Engineer: What is the target, and where does the binder sit?

Analyst: It is a DZANK-type domain-containing protein from a Chloroflexota bacterium, possibly just one domain of it. The binder, a nanobody, covers a site made of helices, strands and loops. All structures and outcomes here are computed, and none is measured.

Engineer: The target sequence is: MQTCTICNALSPDTATHCVNCQSDLREYSSTSVALKRFRSNPRVKYVRITVAHNCCPACREREGAYSKDDAPRLPVEGCSSQHGCRCFYQPFLEDLYP

The starting nanobody, numbered sequentially rather than by an antibody scheme, is: EVQLQASGGGLVQPGGSLRLSCAASGITDEIYMESWYRQAPGKQREVVATILSDGITHYQDSVEGRFTISRDMAKNTVYLQMNSLKPEDTAVYFCNALVFDDDLTHYWGQGTQVTVSS

Folding the sequences together gives this model.
């Protein structure tokens, strides 16, 4: 499922526009907004795609660390999860631990 | 001033339960995600559970099915319910919030000790 950051409605993984407010989800989904924020921040070197415990095979193949400019989009294409893709980005900054 | 206040640790027997709390104050920007980390002596700090602002949760494999992260938005508090505790869960637990401010700041709570021992 994709969360719209404009209206908070959920849309299917395959939707290109929010089912409630018609916003472009490639721009305004929570994952798209997060990736843009991470790509634009010079402190971020890498992002990790983190997958759910029971994720589908397509999502499992995408798990890992990527340079911020090479990270694939979410939701994962071909995800067969019953409730849609649940993957998210985690940014890696210069030092995560105090 | 941003503060995360972690509490709820203690000594418990194997198979027991604890609920950790992390109360947040002073955060004025949107939170991207909140997490519980733990650190055992001589080990690296590791993420245990995460909840995103849209409610998606993620768990380390070793705690899946035993631990539950949840949020009470009215209290600005994140919880970690820990059930079926094992000696290997013994660690200092830290809460963390990643905030969408200009610096993508991670705010950390103080650690709370969890000890699982016969």
């Amino acid at each position: 499922m994709q969360t719209c950051t404009i209206c908070n409605a959920l849309s299917p993984d395959t939707a290109t526009h929010c089912v409630n407010c018609q916003s472009d989800l490639r721009e305004y989904s929570s994952t798209s907004v997060a990736l843009k924020r991470f790509r634009s921040n010079p402190r971020v070197k890498y992002v990790r795609i983190t997958v759910a415990h029971n994720c589908c095979p397509a999502c499992r193949e995408r798990e890992g660390a990527y340079s911020k400019d090479d990270a694939p989009r979410l939701p994962v294409e071909g995800c067969s999860s019953q409730h849609g893709c649940r993957c998210f980005y985690q940014p890696f900054l210069e030092d995560l631990y105090p | 001033e941003v503060q995360l206040q972690a509490s709820g640790g203690g000594l418990v027997q194997p198979g027991g339960s604890l609920r950790l709390s992390c109360a947040a104050s002073g955060i004025t920007d949107e939170i991207y995600m909140e997490s519980w980390y733990r650190q055992a002596p001589g080990k690296q700090r590791e993420v245990v559970a995460t909840i995103l602002s849209d409610g998606i949760t993620h768990y380390q494999d070793s705690v899946e099915g035993r631990f539950t992260i949840s949020r009470d938005m009215a209290k600005n508090t994140v919880y970690l319910q820990m059930n079926s505790l094992k000696p290997e869960d013994t660690a200092v637990y830290f809460c963390n919030a990643l905030v969408f401010d200009d610096d993508l700041t991670h705010y950390w709570g103080q650690g709370t000790q969890v000890t699982v021992s016969s």

The first step mutates nanobody Glu34 to Met in CDR1 and Ile56 to Asn in CDR2. What happens?

Analyst: The pair is predicted to be helpful and becomes the parent sequence. Ile56 only grazes target Arg86, whereas Asn56 hydrogen-bonds to its backbone, as does the backbone of nanobody Thr57. That may explain the gain, though Met34, which like Glu34 has no steady contact, could contribute.

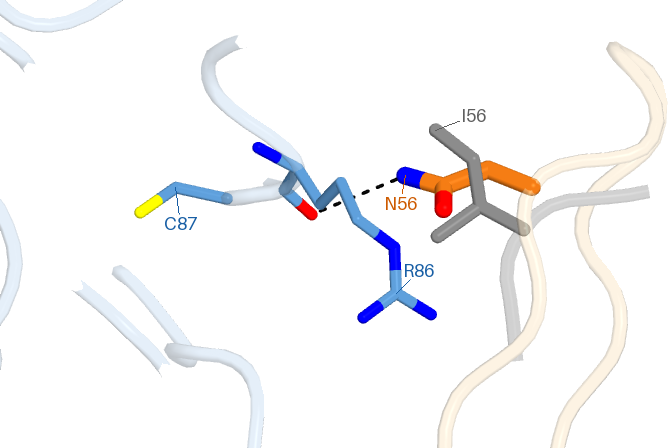
Ile56 to Asn near Arg86 and Cys87, with the old side chain gray, the new one orange and target residues blue. The close-ups each come from a single predicted structure, whose polar contacts are dashed; some don't hold up in repeat predictions, and the text doesn't count them.

Engineer: What about Tyr32 to Met in CDR1, with Asp54 to Gly in CDR2?

Analyst: This is predicted to be very damaging. Tyr32 rests against target Ala34, Phe38 and Tyr89 and hydrogen-bonds to the Tyr89 backbone, while Asp54 bonds to target Ser30. Without them the nanobody docks differently, with Met32 against target Ala65 and Phe92.

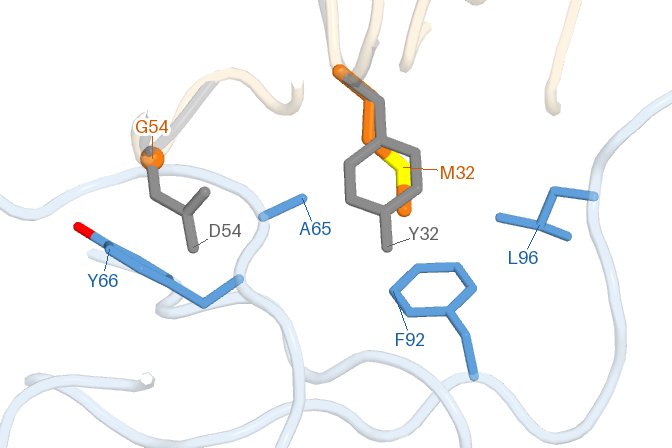
Tyr32 to Met and Asp54 to Gly near target Ala65 and Phe92, with the old binder laid onto the new pose.

Engineer: And Glu30 to Asp in CDR1, plus Leu52 to Met in CDR2?

Analyst: That step is predicted to be harmful. The shorter Asp30 loses Glu30's salt bridge to target Arg37. Met52 keeps leucine's contact with target Phe88, but nearby Asp54 lets go of target Ser30.

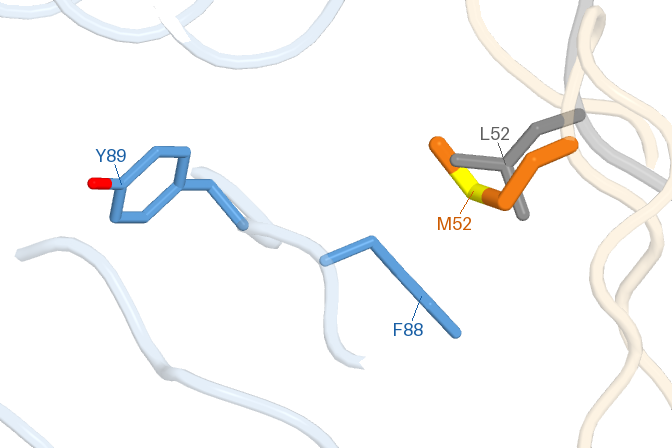
Leu52 to Met beside target Phe88 and Tyr89.

Engineer: How about Asp54 to Ser, with Asp103 to Asn in CDR3?

Analyst: Together they are predicted to be damaging. Ser54 still touches target Thr3 but loses the bond to Ser30, and neutral Asn103 cannot keep aspartate's salt bridge to target Arg43. Either loss could matter.

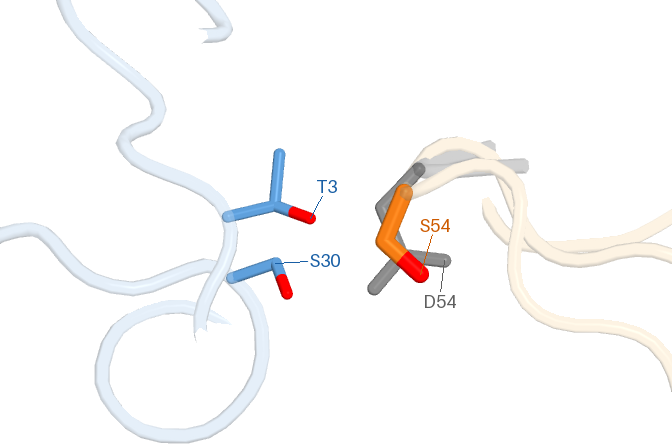
Asp54 to Ser near target Thr3 and Ser30.

Engineer: Suppose Asp54 goes to Pro, and Leu104 in CDR3 to Phe?

Analyst: The combination is predicted to be harmful. Pro54 has no polar side chain and makes no steady contact. Leu104 lies against target Phe38 and Pro91; the larger ring keeps Phe38 and reaches Arg37, Asn41, Val44 and Leu93, without a net benefit.

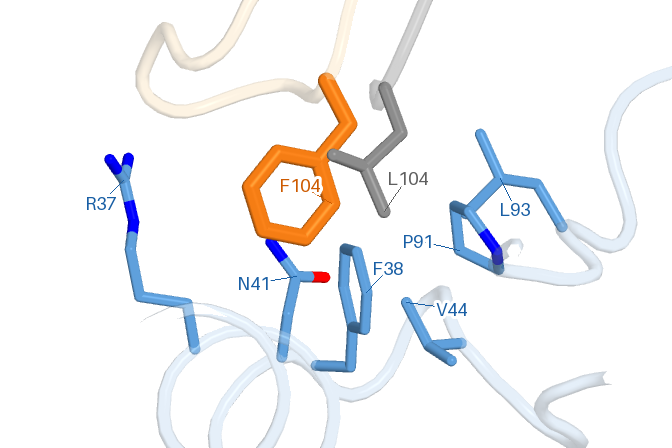
Leu104 to Phe among target Arg37, Phe38, Asn41, Val44 and Leu93.

Engineer: What if Asp54 to Pro comes with Tyr32 to Phe?

Analyst: This is predicted to be severely damaging, and no reliable binding arrangement emerges. Phe32 lacks the hydroxyl that bonds to the target's Tyr89 backbone, and Pro54 cannot bond to target Ser30, so two polar anchors presumably go together.

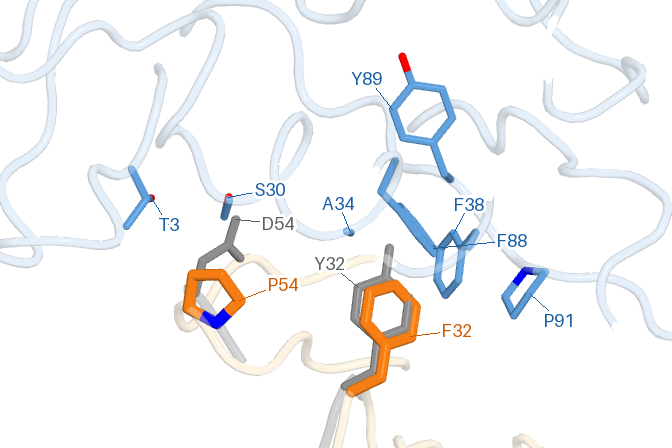
Tyr32 to Phe and Asp54 to Pro, with target Ser30, Phe38 and Tyr89.

Engineer: How do Tyr59 to Phe in CDR2 and Phe100 to Trp in CDR3 fare?

Analyst: They are predicted to be tolerated, with no real gain, so the parent sequence stays. Position 59 loses only a glancing contact with target His53. Trp100 covers target Ala34, Arg37 and Phe38 as Phe100 does, suggesting either ring fits.

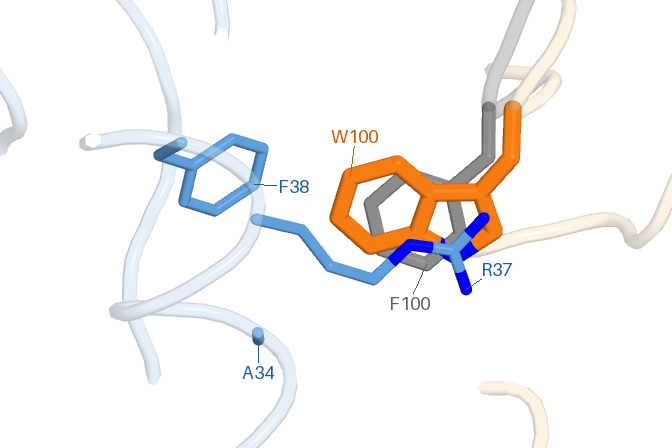
Phe100 to Trp against target Ala34, Arg37 and Phe38.

Engineer: What does Tyr32 to Arg do alongside Asp103 to Thr?

Analyst: The step is predicted to be very harmful, leaving the docking uncertain. Arginine brings charge to the largely nonpolar patch around target Ala34 and Phe38, probably a poor match, while threonine removes the charge that pairs with target Arg43.

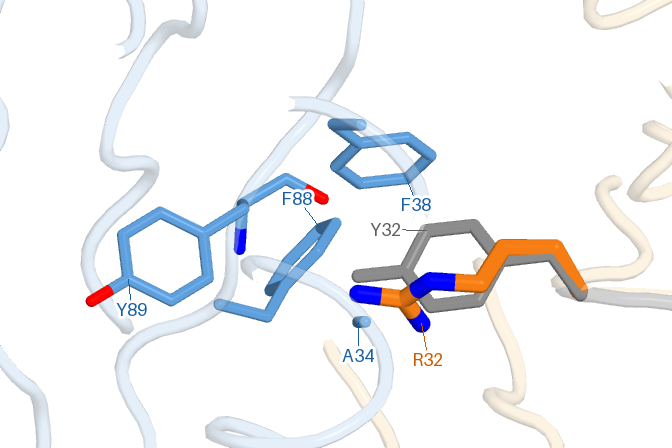
Tyr32 to Arg near target Ala34, Phe38 and Tyr89, with the variant laid onto the earlier pose.

Engineer: And Asn56 to Gly with Phe100 to Ile?

Analyst: These are predicted to be highly damaging. Gly56 loses the bond to the target's Arg86 backbone. Ile100 retains only target Arg37, losing Ala34 and Phe38, perhaps because it lacks a ring's broad face.

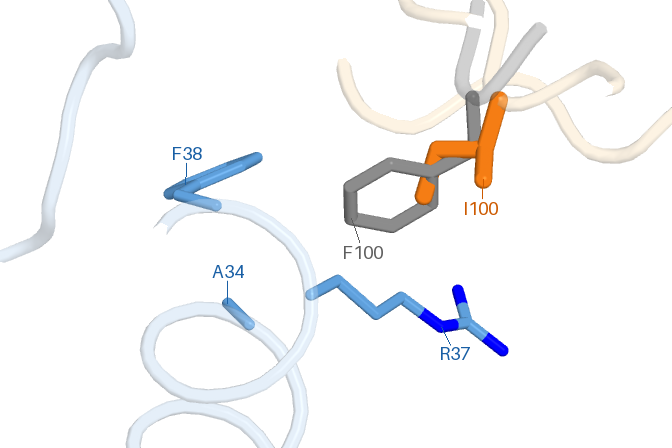
Phe100 to Ile beside target Ala34, Arg37 and Phe38.

Engineer: What comes of Asp54 to Ser with Leu104 to Asn?

Analyst: This is predicted to be severely harmful, with no dependable placement on the target. Ser54 does less damage with its earlier partner mutation, which suggests that polar asparagine poorly replaces leucine against target Phe38 and Pro91.

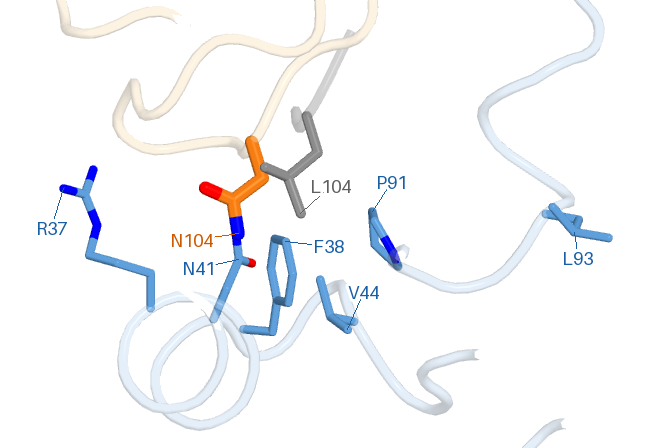
Leu104 to Asn near target Phe38, Pro91 and Leu93.

Engineer: How about Asp29 to His in CDR1, with Leu52 to Val?

Analyst: The pair is predicted to be advantageous and becomes the parent sequence. Neither residue at 29 makes steady contact. The smaller Val52 still meets target Phe88, now joined by nanobody Thr50, so CDR2 may fit more snugly. Yet Glu30's salt bridge and Asn56's hydrogen bond disappear, and the contacts only partly explain the gain.

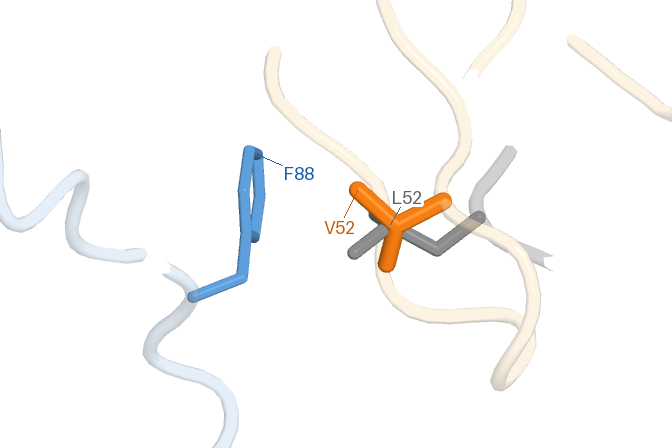
Leu52 to Val against target Phe88.

Engineer: What about Met33 to Ile in CDR1 and Leu98 to Phe in CDR3?

Analyst: They are predicted to be harmful. Ile33 keeps target Gln90 and adds Phe88, while Phe98 keeps target Pro91 and adds Phe38. These contacts do not explain the decline.

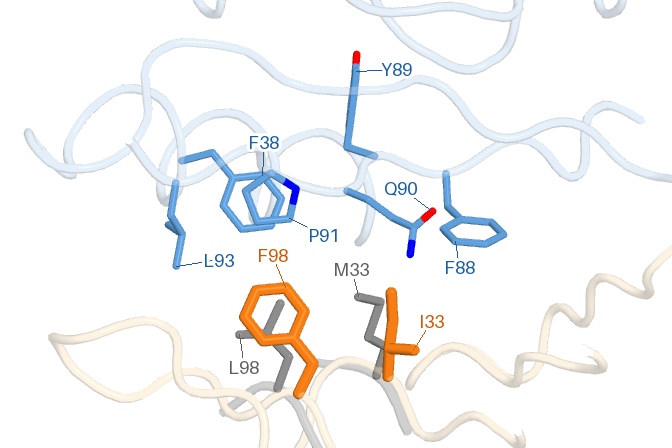
Met33 to Ile and Leu98 to Phe, with target Phe38, Phe88, Gln90 and Pro91.

Engineer: And Met33 to Tyr with Asn56 to Met?

Analyst: This step is predicted to be damaging. Tyr33 adds target Phe88 to its Gln90 contact, and Met56 rests on target Arg86 as asparagine does. Even with salt bridges to target Arg37 and Arg43 restored, the design falls behind, for no evident reason.

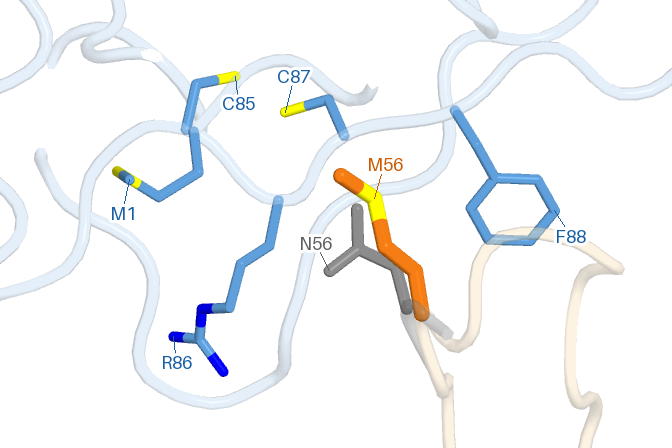
Asn56 to Met near target Arg86, Cys87 and Phe88.

Engineer: What happens with Tyr32 to Asp and Leu104 to Phe?

Analyst: The result is predicted to be very damaging, and the complex has no trustworthy geometry. Both original residues touch target Phe38. Phe104 appears earlier in a milder setback, so suspicion falls on the short, charged aspartate replacing tyrosine's ring.

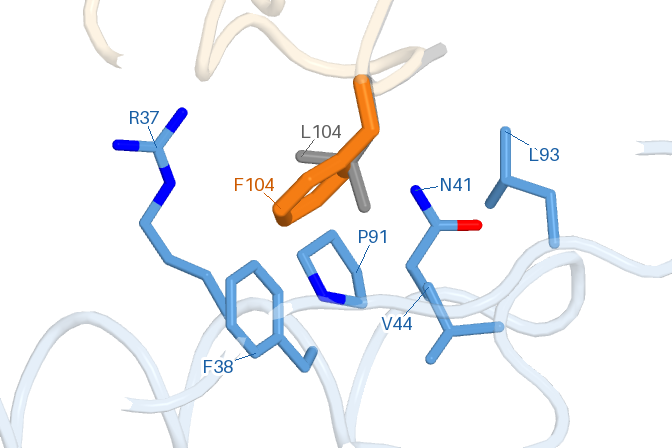
Leu104 to Phe near target Phe38, Asn41 and Leu93.

Engineer: How do Thr57 to Ile in CDR2 and Asp102 to Tyr in CDR3 compare?

Analyst: They are predicted to be harmful. Position 57 only brushes target Phe88 either way. Tyr102 loses the bond from Asp102's backbone to target Asn41, perhaps because the loop shifts.

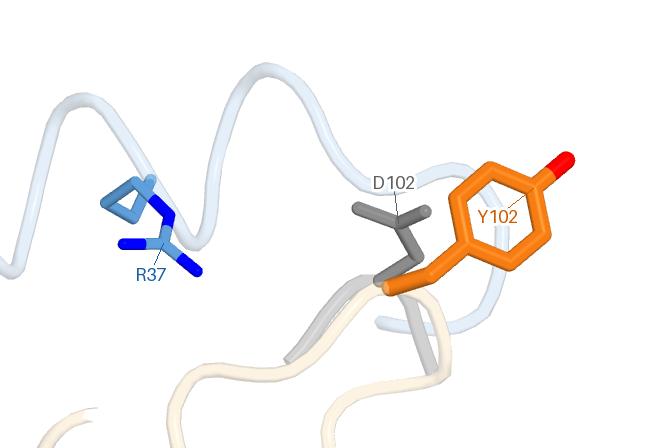
Asp102 to Tyr near target Arg37.

Engineer: What about His58 to Arg in CDR2, with His106 to Ala in CDR3?

Analyst: This is predicted to be helpful, and both mutations enter the parent sequence. The longer Arg58 keeps target Thr50 and Phe88, reaches His53 and bonds to the Val51 backbone. Ala106 keeps target Leu96 and adds Asp95. Its small size may let the framework approach, since nanobody Tyr37 and Trp108 gain bonds to the Leu96 and Asp95 backbones, respectively. Either mutation could be responsible.

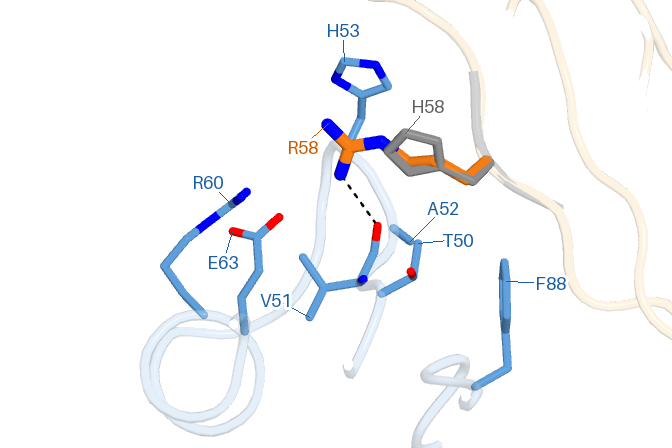
His58 to Arg beside target Thr50, Val51, His53 and Phe88.

Engineer: And Asn56 to Thr with Leu104 to Ile?

Analyst: The pair is predicted to be damaging. Thr56 keeps target Arg86 and Phe88. Ile104 touches more of the target, but the backbones of nanobody Asp102 and Asp103 lose their bonds to target Asn41 and Arg43. Other bonds form, so the branched side chain may rearrange CDR3 unfavorably.

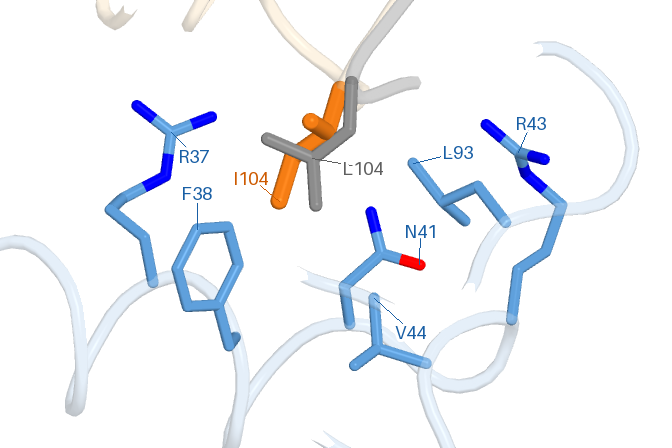
Leu104 to Ile among target Arg37, Phe38, Asn41, Arg43 and Leu93.

Engineer: What of Tyr32 to Phe, with Asp101 to Met in CDR3?

Analyst: It is predicted to be very harmful. Phe32 keeps target Ala34 and Phe38 but loses the Tyr89 backbone bond, pointing to the hydroxyl. However, Met101 loses a light touch on target Arg37, and its neighbors lose backbone bonds, so it may share the blame.

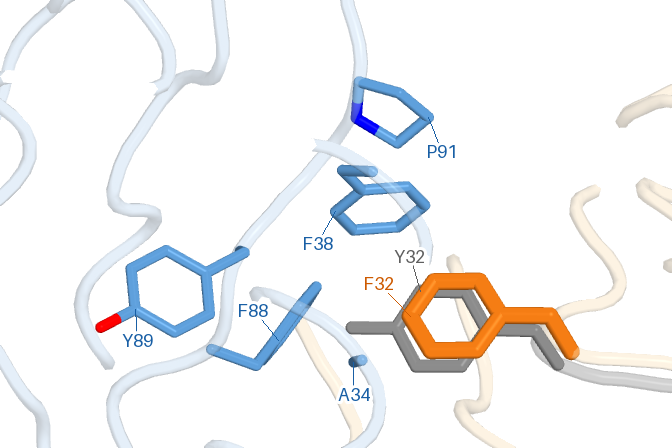
Tyr32 to Phe near target Ala34, Phe38 and Tyr89.

Engineer: And Val52 to Met with Leu104 to Arg?

Analyst: These are predicted to be severely damaging. Met52 still meets target Phe88, but Arg104 leaves target Phe38 and Asn41 and only skims Arg43 and Asp95. Its charge probably suits leucine's nonpolar spot poorly.

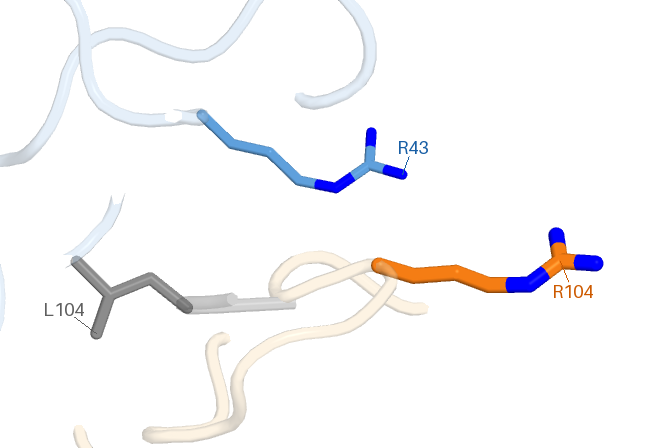
Leu104 to Arg near target Arg43, with the old binder laid onto the new pose.

Engineer: Which design comes out best overall?

Analyst: The one carrying His29, Met34, Val52, Asn56, Arg58 and Ala106. It is predicted to be far better than the start, with a confidently modelled interface.

Its sequence is: EVQLQASGGGLVQPGGSLRLSCAASGITHEIYMMSWYRQAPGKQREVVATIVSDGNTRYQDSVEGRFTISRDMAKNTVYLQMNSLKPEDTAVYFCNALVFDDDLTAYWGQGTQVTVSS

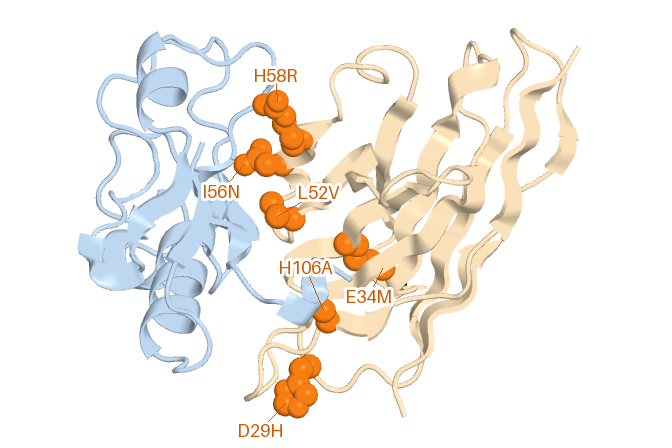
The final complex, with the target pale blue, the binder pale orange and side chains that differ from the start as orange spheres.

Engineer: So what does this target want from a binder?

Analyst: Mutations come in pairs, so individual preferences are inferences. Around target Phe38, the predictions favor nanobody Tyr32, with its hydroxyl on the Tyr89 backbone, an aromatic ring at 100 and leucine at 104. In CDR2 they favor compact Val52 on target Phe88, Asp54 bonding to Ser30, Asn56 beside Arg86 and long Arg58 reaching Val51. A small residue at 106 appears to suit target Asp95 and Leu96.

They disfavor replacing Tyr32 or Asp54, polar or charged residues at 104, methionine at 52, and disturbing CDR3's backbone bonds to target Asn41 and Arg43. Extra contacts from positions 33, 98 or 104 do not bring better predicted binding in these pairings.